A glutamate on one of the target's helices sits in the middle of this binding site, flanked by a leucine, a tyrosine and arginines, with a strand close by. The target is a NIPSNAP family protein from Micromonosporaceae, and the binder is a nanobody of 120 residues. Every structure and outcome here is a computational prediction, and none comes from an assay.

Target sequence: MITCVVHYVIDPAQIEAFERFAREWMRLVAKHGGVHHGYFLPAEGASDRAEALFSFESLAAYERYRTRFGNDPEFVAADQIREDSGCVLRYERTFMRPFLPST

Starting nanobody: QVQLVESGGGLVQPGGSLRLSCAASGFILGKFWMSWVRQAPGEGFEWVSSILPSGETVDGDSAKGRFTTSRDDAKNTLYLQMSNLQPEDTGVYYCATYDGRFSGDFGDSWGQGTQVTVSS

Backbone model:
């Protein structure tokens, strides 16, 4: 299993739009075979940092998801929230091996 | 200014071979996870193959046994060696990176693509 960690720099004035974007993105990751662990929004400290984590069975599964990402009109629509509002200023992806508690 | 420039595409007969190149500038290619992705006419994108900074490769179903991804760090260039090409391999081939620091938006950084056409 591999976890994609997305480190966002956001516009704090657009936090409501970022939340709408994140809600759609969580749904779409699940639609395409991923497990989304949630978005983590500013509480204390920097007001412009957010984190999102989602996992796939393998790097190969993530690669297939990414190409479906480019092919699904719902991803285009969800990304339009980001583009119209300017809520994401930049981002960076880091791929990590999950070491999660049992449920 | 990150740039990825694909080349080496062309017309080839079924069963033939091609070697695609992806020249990178503005960053050190070997430090990033790099991928080959293709798009057939009228179709969506399909992942072909990836190479990690370690040099480990990960192949999609279409690439297994036929395509080899490699990297020349001295030339800052990514390669896709394709063999036993079939008409279903026809499309535009792109190289891409996953490091969002270079994309400037929600998408990954890509080149312009190089056309591969496999026909009798």
């Amino acid at each position: 299993m591999i976890t994609c960690v997305v480190h966002y720099v956001i516009d704090p004035a657009q936090i409501e739009a970022f939340e709408r974007f994140a809600r759609e993105w969580m749904r779409l990751v699940a639609k395409h075979g991923g497990v989304h662990h949630g978005y983590f929004l500013p509480a204390e400290g920097a007001s412009d940092r957010a984190e999102a984590l989602f996992s796939f069975e393998s790097l190969a599964a993530y690669e297939r998801y990414r190409t479906r990402f480019g092919n699904d009109p719902e991803f285009v629509a969800a990304d339009q929230i980001r583009e119209d509002s300017g809520c994401v200023l930049r981002y960076e992806r880091t791929f990590m091996r999950p070491f999660l508690p049992s449920t | 200014q990150v740039q990825l420039v694909e080349s080496g595409g062309g017309l080839v007969q079924p069963g033939g071979s091609l070697r695609l190149s992806c020249a990178a500038s503005g960053f050190i290619l070997g430090k990033f996870w790099m991928s080959w992705v293709r798009q057939a006419p009228g179709e969506g994108f399909e992942w072909v193959s990836s190479i990690l900074p370690s040099g480990e490769t990960v192949d999609g179903d279409s690439a297994k046994g036929r395509f080899t991804t490699s990297r020349d760090d001295a030339k800052n260039t990514l390669y896709l060696q394709m063999s036993n090409l079939q008409p279903e391999d026809t499309g535009v081939y792109y190289c891409a990176t996953y490091d969002g620091r270079f994309s400037g938006d929600f998408g990954d950084s890509w080149g312009q693509g190089t056309q591969v056409t496999v026909s009798s």

Numbering runs sequentially along each chain and follows no antibody scheme. The glutamate is target E63, which initially takes hydrogen bonds from binder W33, S35, S50 and Y98. Binder W47 lies against the same helix, while CDR3 reaches across to target Y91, E92 and R93 on the strand. Each round mutates the best design so far, which we call the reference.

Against the reference, S50N/L52M in CDR2 is predicted to leave a poorer binder. Binder S50 hydrogen-bonds to target E63 and L52 rests on target L59, but the variant has no reliable pose. Larger side chains may crowd the helix, though we cannot tell which mutation matters.

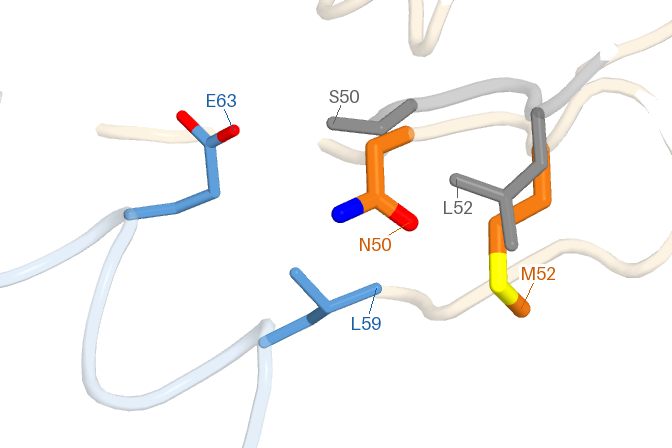
S50N/L52M beside target L59 and E63, with old side chains in gray, new ones in orange and target residues in blue. The close-ups each come from a single predicted structure, whose polar contacts are dashed; only those that persist from model to model count as bonds in the text.

Y98Q/G107Y in CDR3 appears to improve predicted binding, and becomes the reference. The pose shifts. Y98 had packed on target Y62, E63 and R66 and hydrogen-bonded to the last two; Q98 bonds to Y91 and R93 instead. Where G107 only grazed Y91, Y107 hydrogen-bonds to E63 and lies against R66, so a tyrosine still serves that patch. Binder D108 loses its salt bridges, but G104 gains a backbone bond to target R93, and D105 bonds to Y62 and Y65. The credit belongs to the pair.

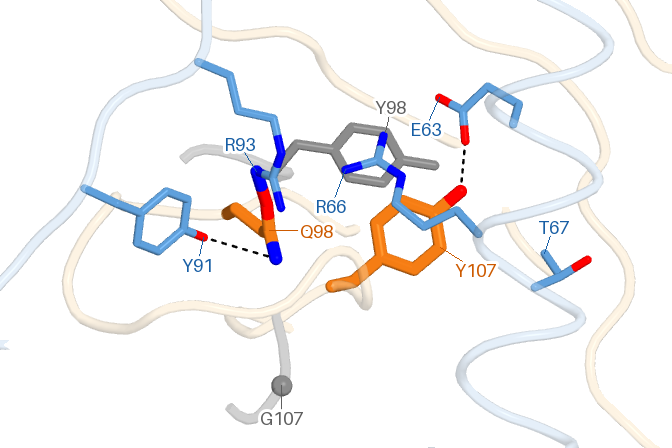
Y98Q/G107Y with target E63, R66, Y91 and R93, the old binder laid onto the new pose.

The predicted grip of the Q98Y/S103D variant loosens. The restored tyrosine packs on target R66 and R93 without the glutamine's hydrogen bonds. S103 had nestled against target F21 and R82, whereas D103 hardly reaches Y91 and R93. The new bonds from binder G104 and D105 also vanish, suggesting that the loop is unseated.

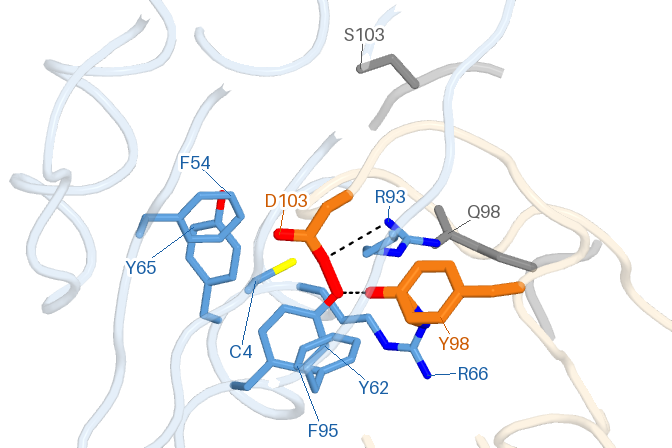
Q98Y/S103D near target Y62, Y65, R66 and R93, the old binder laid onto the new pose.

Let's talk about S50V/D105S. It badly hurts predicted binding, and no dependable pose remains. Valine lacks the hydroxyl that S50 offers target E63. In CDR3, D105 bonds to target Y62 and Y65 and forms a salt bridge with R93, a job for which serine is short and uncharged. Either loss could explain the result.

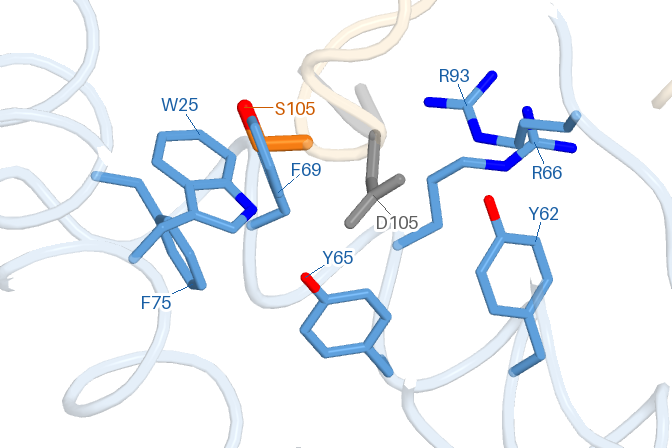
D105S near target Y62, Y65 and R93, the variant laid onto the earlier design's pose.

F106L is predicted to leave a far poorer binder than the reference. The CDR3 phenylalanine lies against target R66, F69 and G70, and with leucine the complex cannot be placed with confidence. Glycine leaves a helix surface exposed, and a broad, flat ring probably covers it better than a branched chain does.

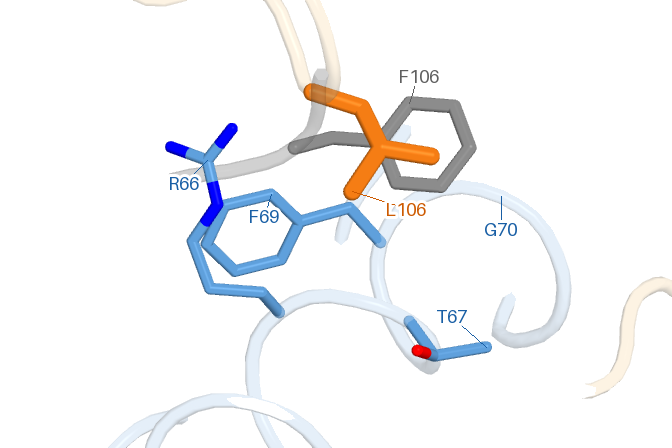
F106L beside target R66, T67, F69 and G70.

S35Y/F102I appears to impair binding severely, with no trustworthy pose predicted. S35 in CDR1 hydrogen-bonds to target E63, and tyrosine may be too large for that spot. F102 in CDR3 bonds to target Y91 through its backbone, which a β-branched isoleucine could distort. This round does not separate the two effects.

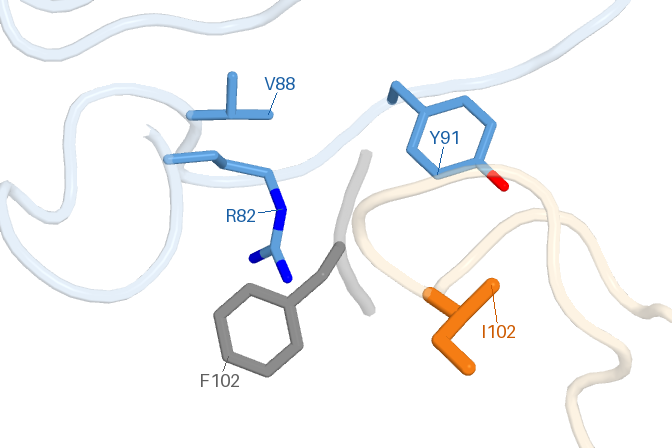
F102I near target R82, V88 and Y91.

The modelled grip of the V58K variant loosens sharply. V58 in CDR2 sits against target L59 and A60, and the lysine variant finds no convincing pose. A charged side chain is presumably a poor partner for this nonpolar patch.

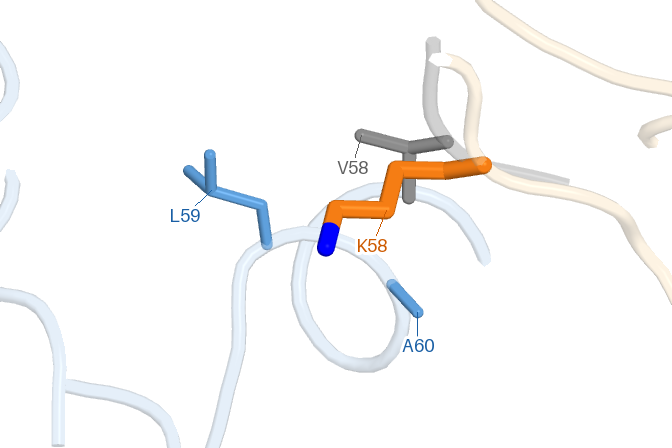
V58K beside target L59 and A60.

Now consider V58L/S103P. It helps predicted binding, and both mutations enter the reference. L58 gives up target A60 but keeps a hydrophobic contact with L59. P103 trades the serine's contact with target F21 for V88 and Y91, stays against R82, and makes a backbone bond to R93. Binder W47 also gains a hydrogen bond to E63, while D105 leaves F69. Proline may brace the loop, though the gain cannot be assigned to either mutation alone.

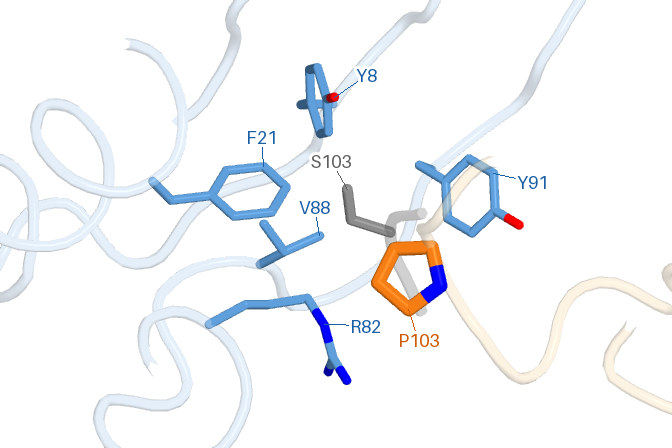
S103P among target F21, R82, V88 and Y91.

Against this reference, G100Y is predicted to make a better binder, and we carry it forward. The CDR3 glycine only brushed target Y91. Y100 packs on R93 and F95 and forms a backbone-to-backbone hydrogen bond with R93. The backbones of binder D99 and F102 now bond to R93 too, while Q98 and F102 release Y91. The ring plausibly anchors the loop along the strand.

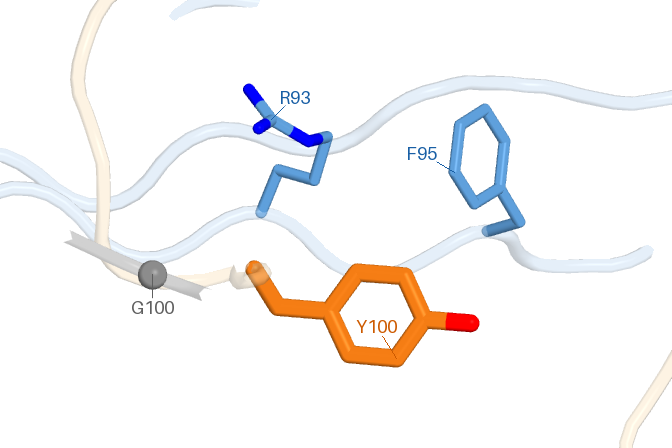
G100Y with target R93 and F95, the old binder laid onto the new pose.

L58Q/Y107F appears to weaken predicted binding greatly, leaving no reliable pose. Glutamine puts a polar group where leucine met target L59. Phenylalanine keeps the ring that lay on target R66 but lacks the hydroxyl for E63. Both are plausible costs, and we cannot apportion them.

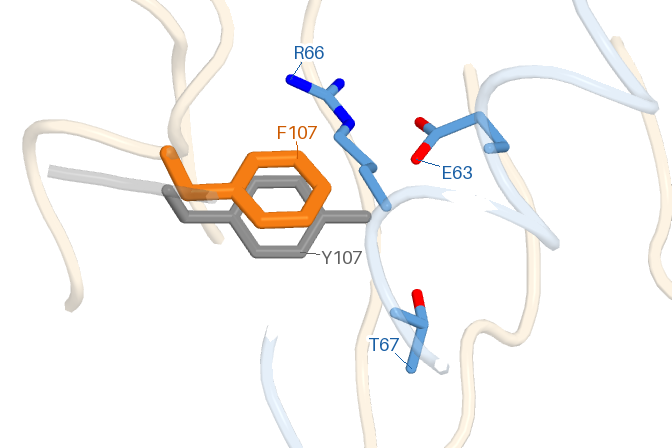
Y107F near target E63, R66 and T67, the variant laid onto the earlier design's pose.

The computed grip of the P103N/F106L variant loosens markedly. N103 exchanges proline's packing on target R82 and Y91 for a backbone bond to Y91. L106 touches R66 and T67 and bonds to R66 through its backbone, but misses G70 and F75, which the phenylalanine covered. Binder Y100 and F102 lose their bonds to R93, and W47 its bond to E63. The result fits the earlier round with F106L alone, although N103 may contribute.

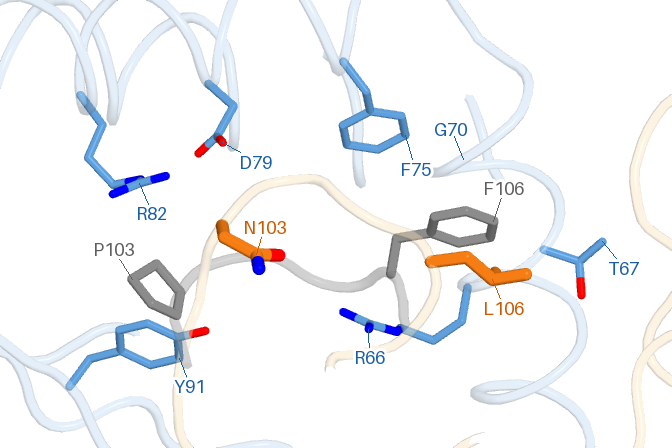
P103N/F106L near target R66, G70, F75, R82 and Y91.

Let's turn to F102Y/D105F. It hurts predicted binding. Y102 loses the backbone bond to target R93 and scarcely meets Y91. D105 had hydrogen-bonded to target W25, Y62 and Y65; F105 instead packs among Y8, F21, W25, F69 and Y91. Binder D99 and Y100 also let go of R93. The new aromatic contacts seem not to repay the lost hydrogen bonds.

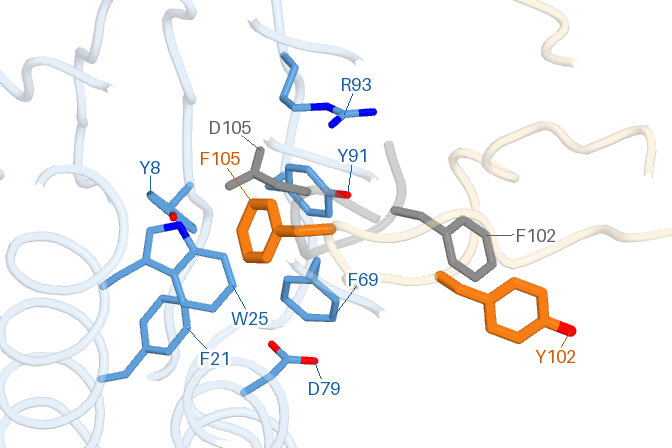
F102Y/D105F with target F21, W25, F69, Y91 and R93.

Y107N is predicted to leave a much poorer binder. Tyrosine bonded to target E63 while lying along R66, but asparagine only skims Y91 in a shifted pose. Binder D108 regains a salt bridge to R66 and other contacts appear, yet W47 loses its bond to E63, and Q98 and D99 theirs to R93. Polarity alone is apparently insufficient without the ring's reach and surface.

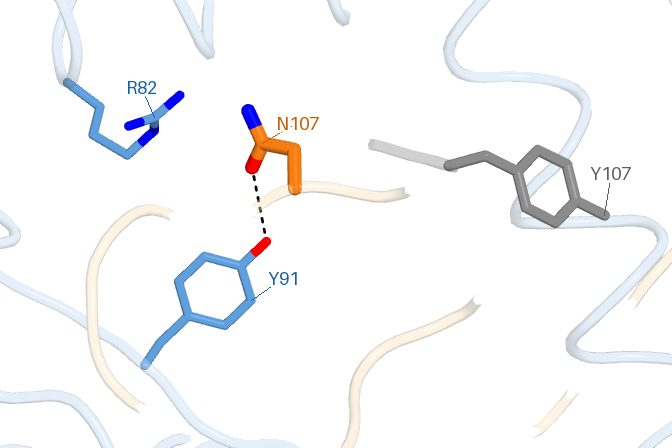
Y107N near target R82 and Y91, the old binder laid onto the new pose.

Y100E/P103G appears to impair predicted binding. E100 abandons target R93 and F95 and lies against E92, bringing negative charges together. G103 retains little of proline's contact with R82 and Y91. Binder Q98 and F102 return to Y91, the D99 and F102 bonds to R93 disappear, and D105 releases W25. Repulsion and a more flexible loop could both contribute.

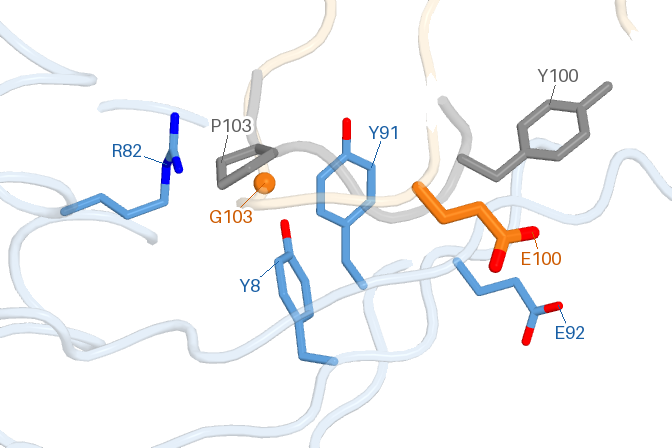
Y100E/P103G near target R82, Y91 and E92, the old binder laid onto the new pose.

The predicted grip of the P103A variant loosens. Proline packed on target R82 and Y91, whereas alanine keeps no stable contact. Binder G104 gains a backbone bond to Y91, but D99 and Y100 lose their hold on R93. This single mutation suggests that proline both supplies packing and positions its neighbors.

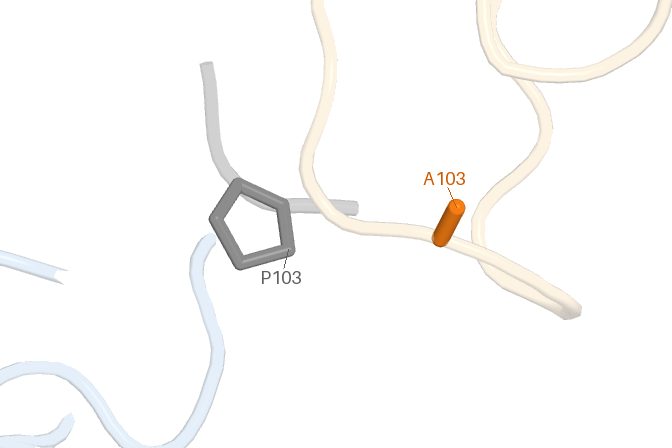
P103A, the old binder laid onto the new pose, with no target residue close enough to be drawn.

Let's talk about W33N. It greatly hurts predicted binding, and no credible pose emerges. W33 in CDR1 spans target L59, Y62, E63 and F95 and hydrogen-bonds to E63. Asparagine can donate a hydrogen bond too, but probably cannot replace the broad indole surface.

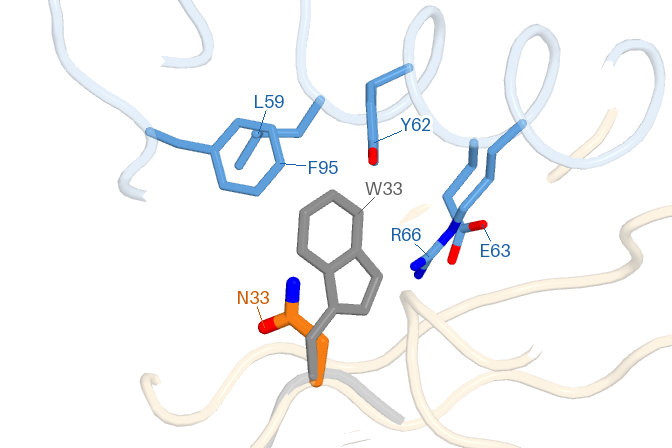
W33N near target L59, Y62, E63 and F95, the variant laid onto the earlier design's pose.

The best design overall carries V58L/Y98Q/G100Y/S103P/G107Y. It is predicted to bind far better than the starting nanobody, with moderate confidence in its modelled interface.

Final nanobody: QVQLVESGGGLVQPGGSLRLSCAASGFILGKFWMSWVRQAPGEGFEWVSSILPSGETLDGDSAKGRFTTSRDDAKNTLYLQMSNLQPEDTGVYYCATQDYRFPGDFYDSWGQGTQVTVSS

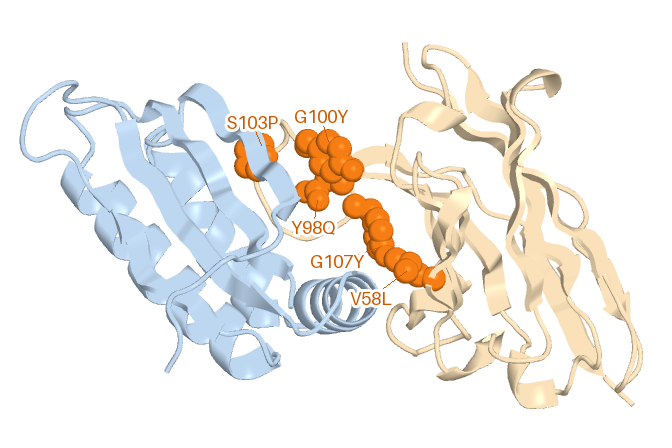
The whole final complex, with the target in pale blue, the binder in pale orange and the side chains that differ from the start as orange spheres.

What does this target want? On the helical side, the predictions favor surrounding target E63 with hydrogen-bond donors: small serines at binder 35 and 50, and aromatics at W33, W47 and Y107 that also pack against the helix. They favor a hydrophobic residue at binder 58 facing target L59, and phenylalanine at 106 over R66, G70 and F75.

On the strand side, they favor a CDR3 that holds target R93, through Q98 and the backbone of binder 99, 100, 102 and 104. Tyrosine at 100 covers R93 and F95, proline at 103 fits against R82 and Y91, and aspartate at 105 bonds to W25, Y62 and Y65.

Single mutations argue against shrinking the aromatics at binder 33, 106 and 107, placing lysine at 58, or trading proline 103 for alanine. Paired mutations suggest, less firmly, avoiding bulk at 35 and 50, an acid at 100 beside target E92, and loss of the carboxylate at 105 or the hydroxyl at 107.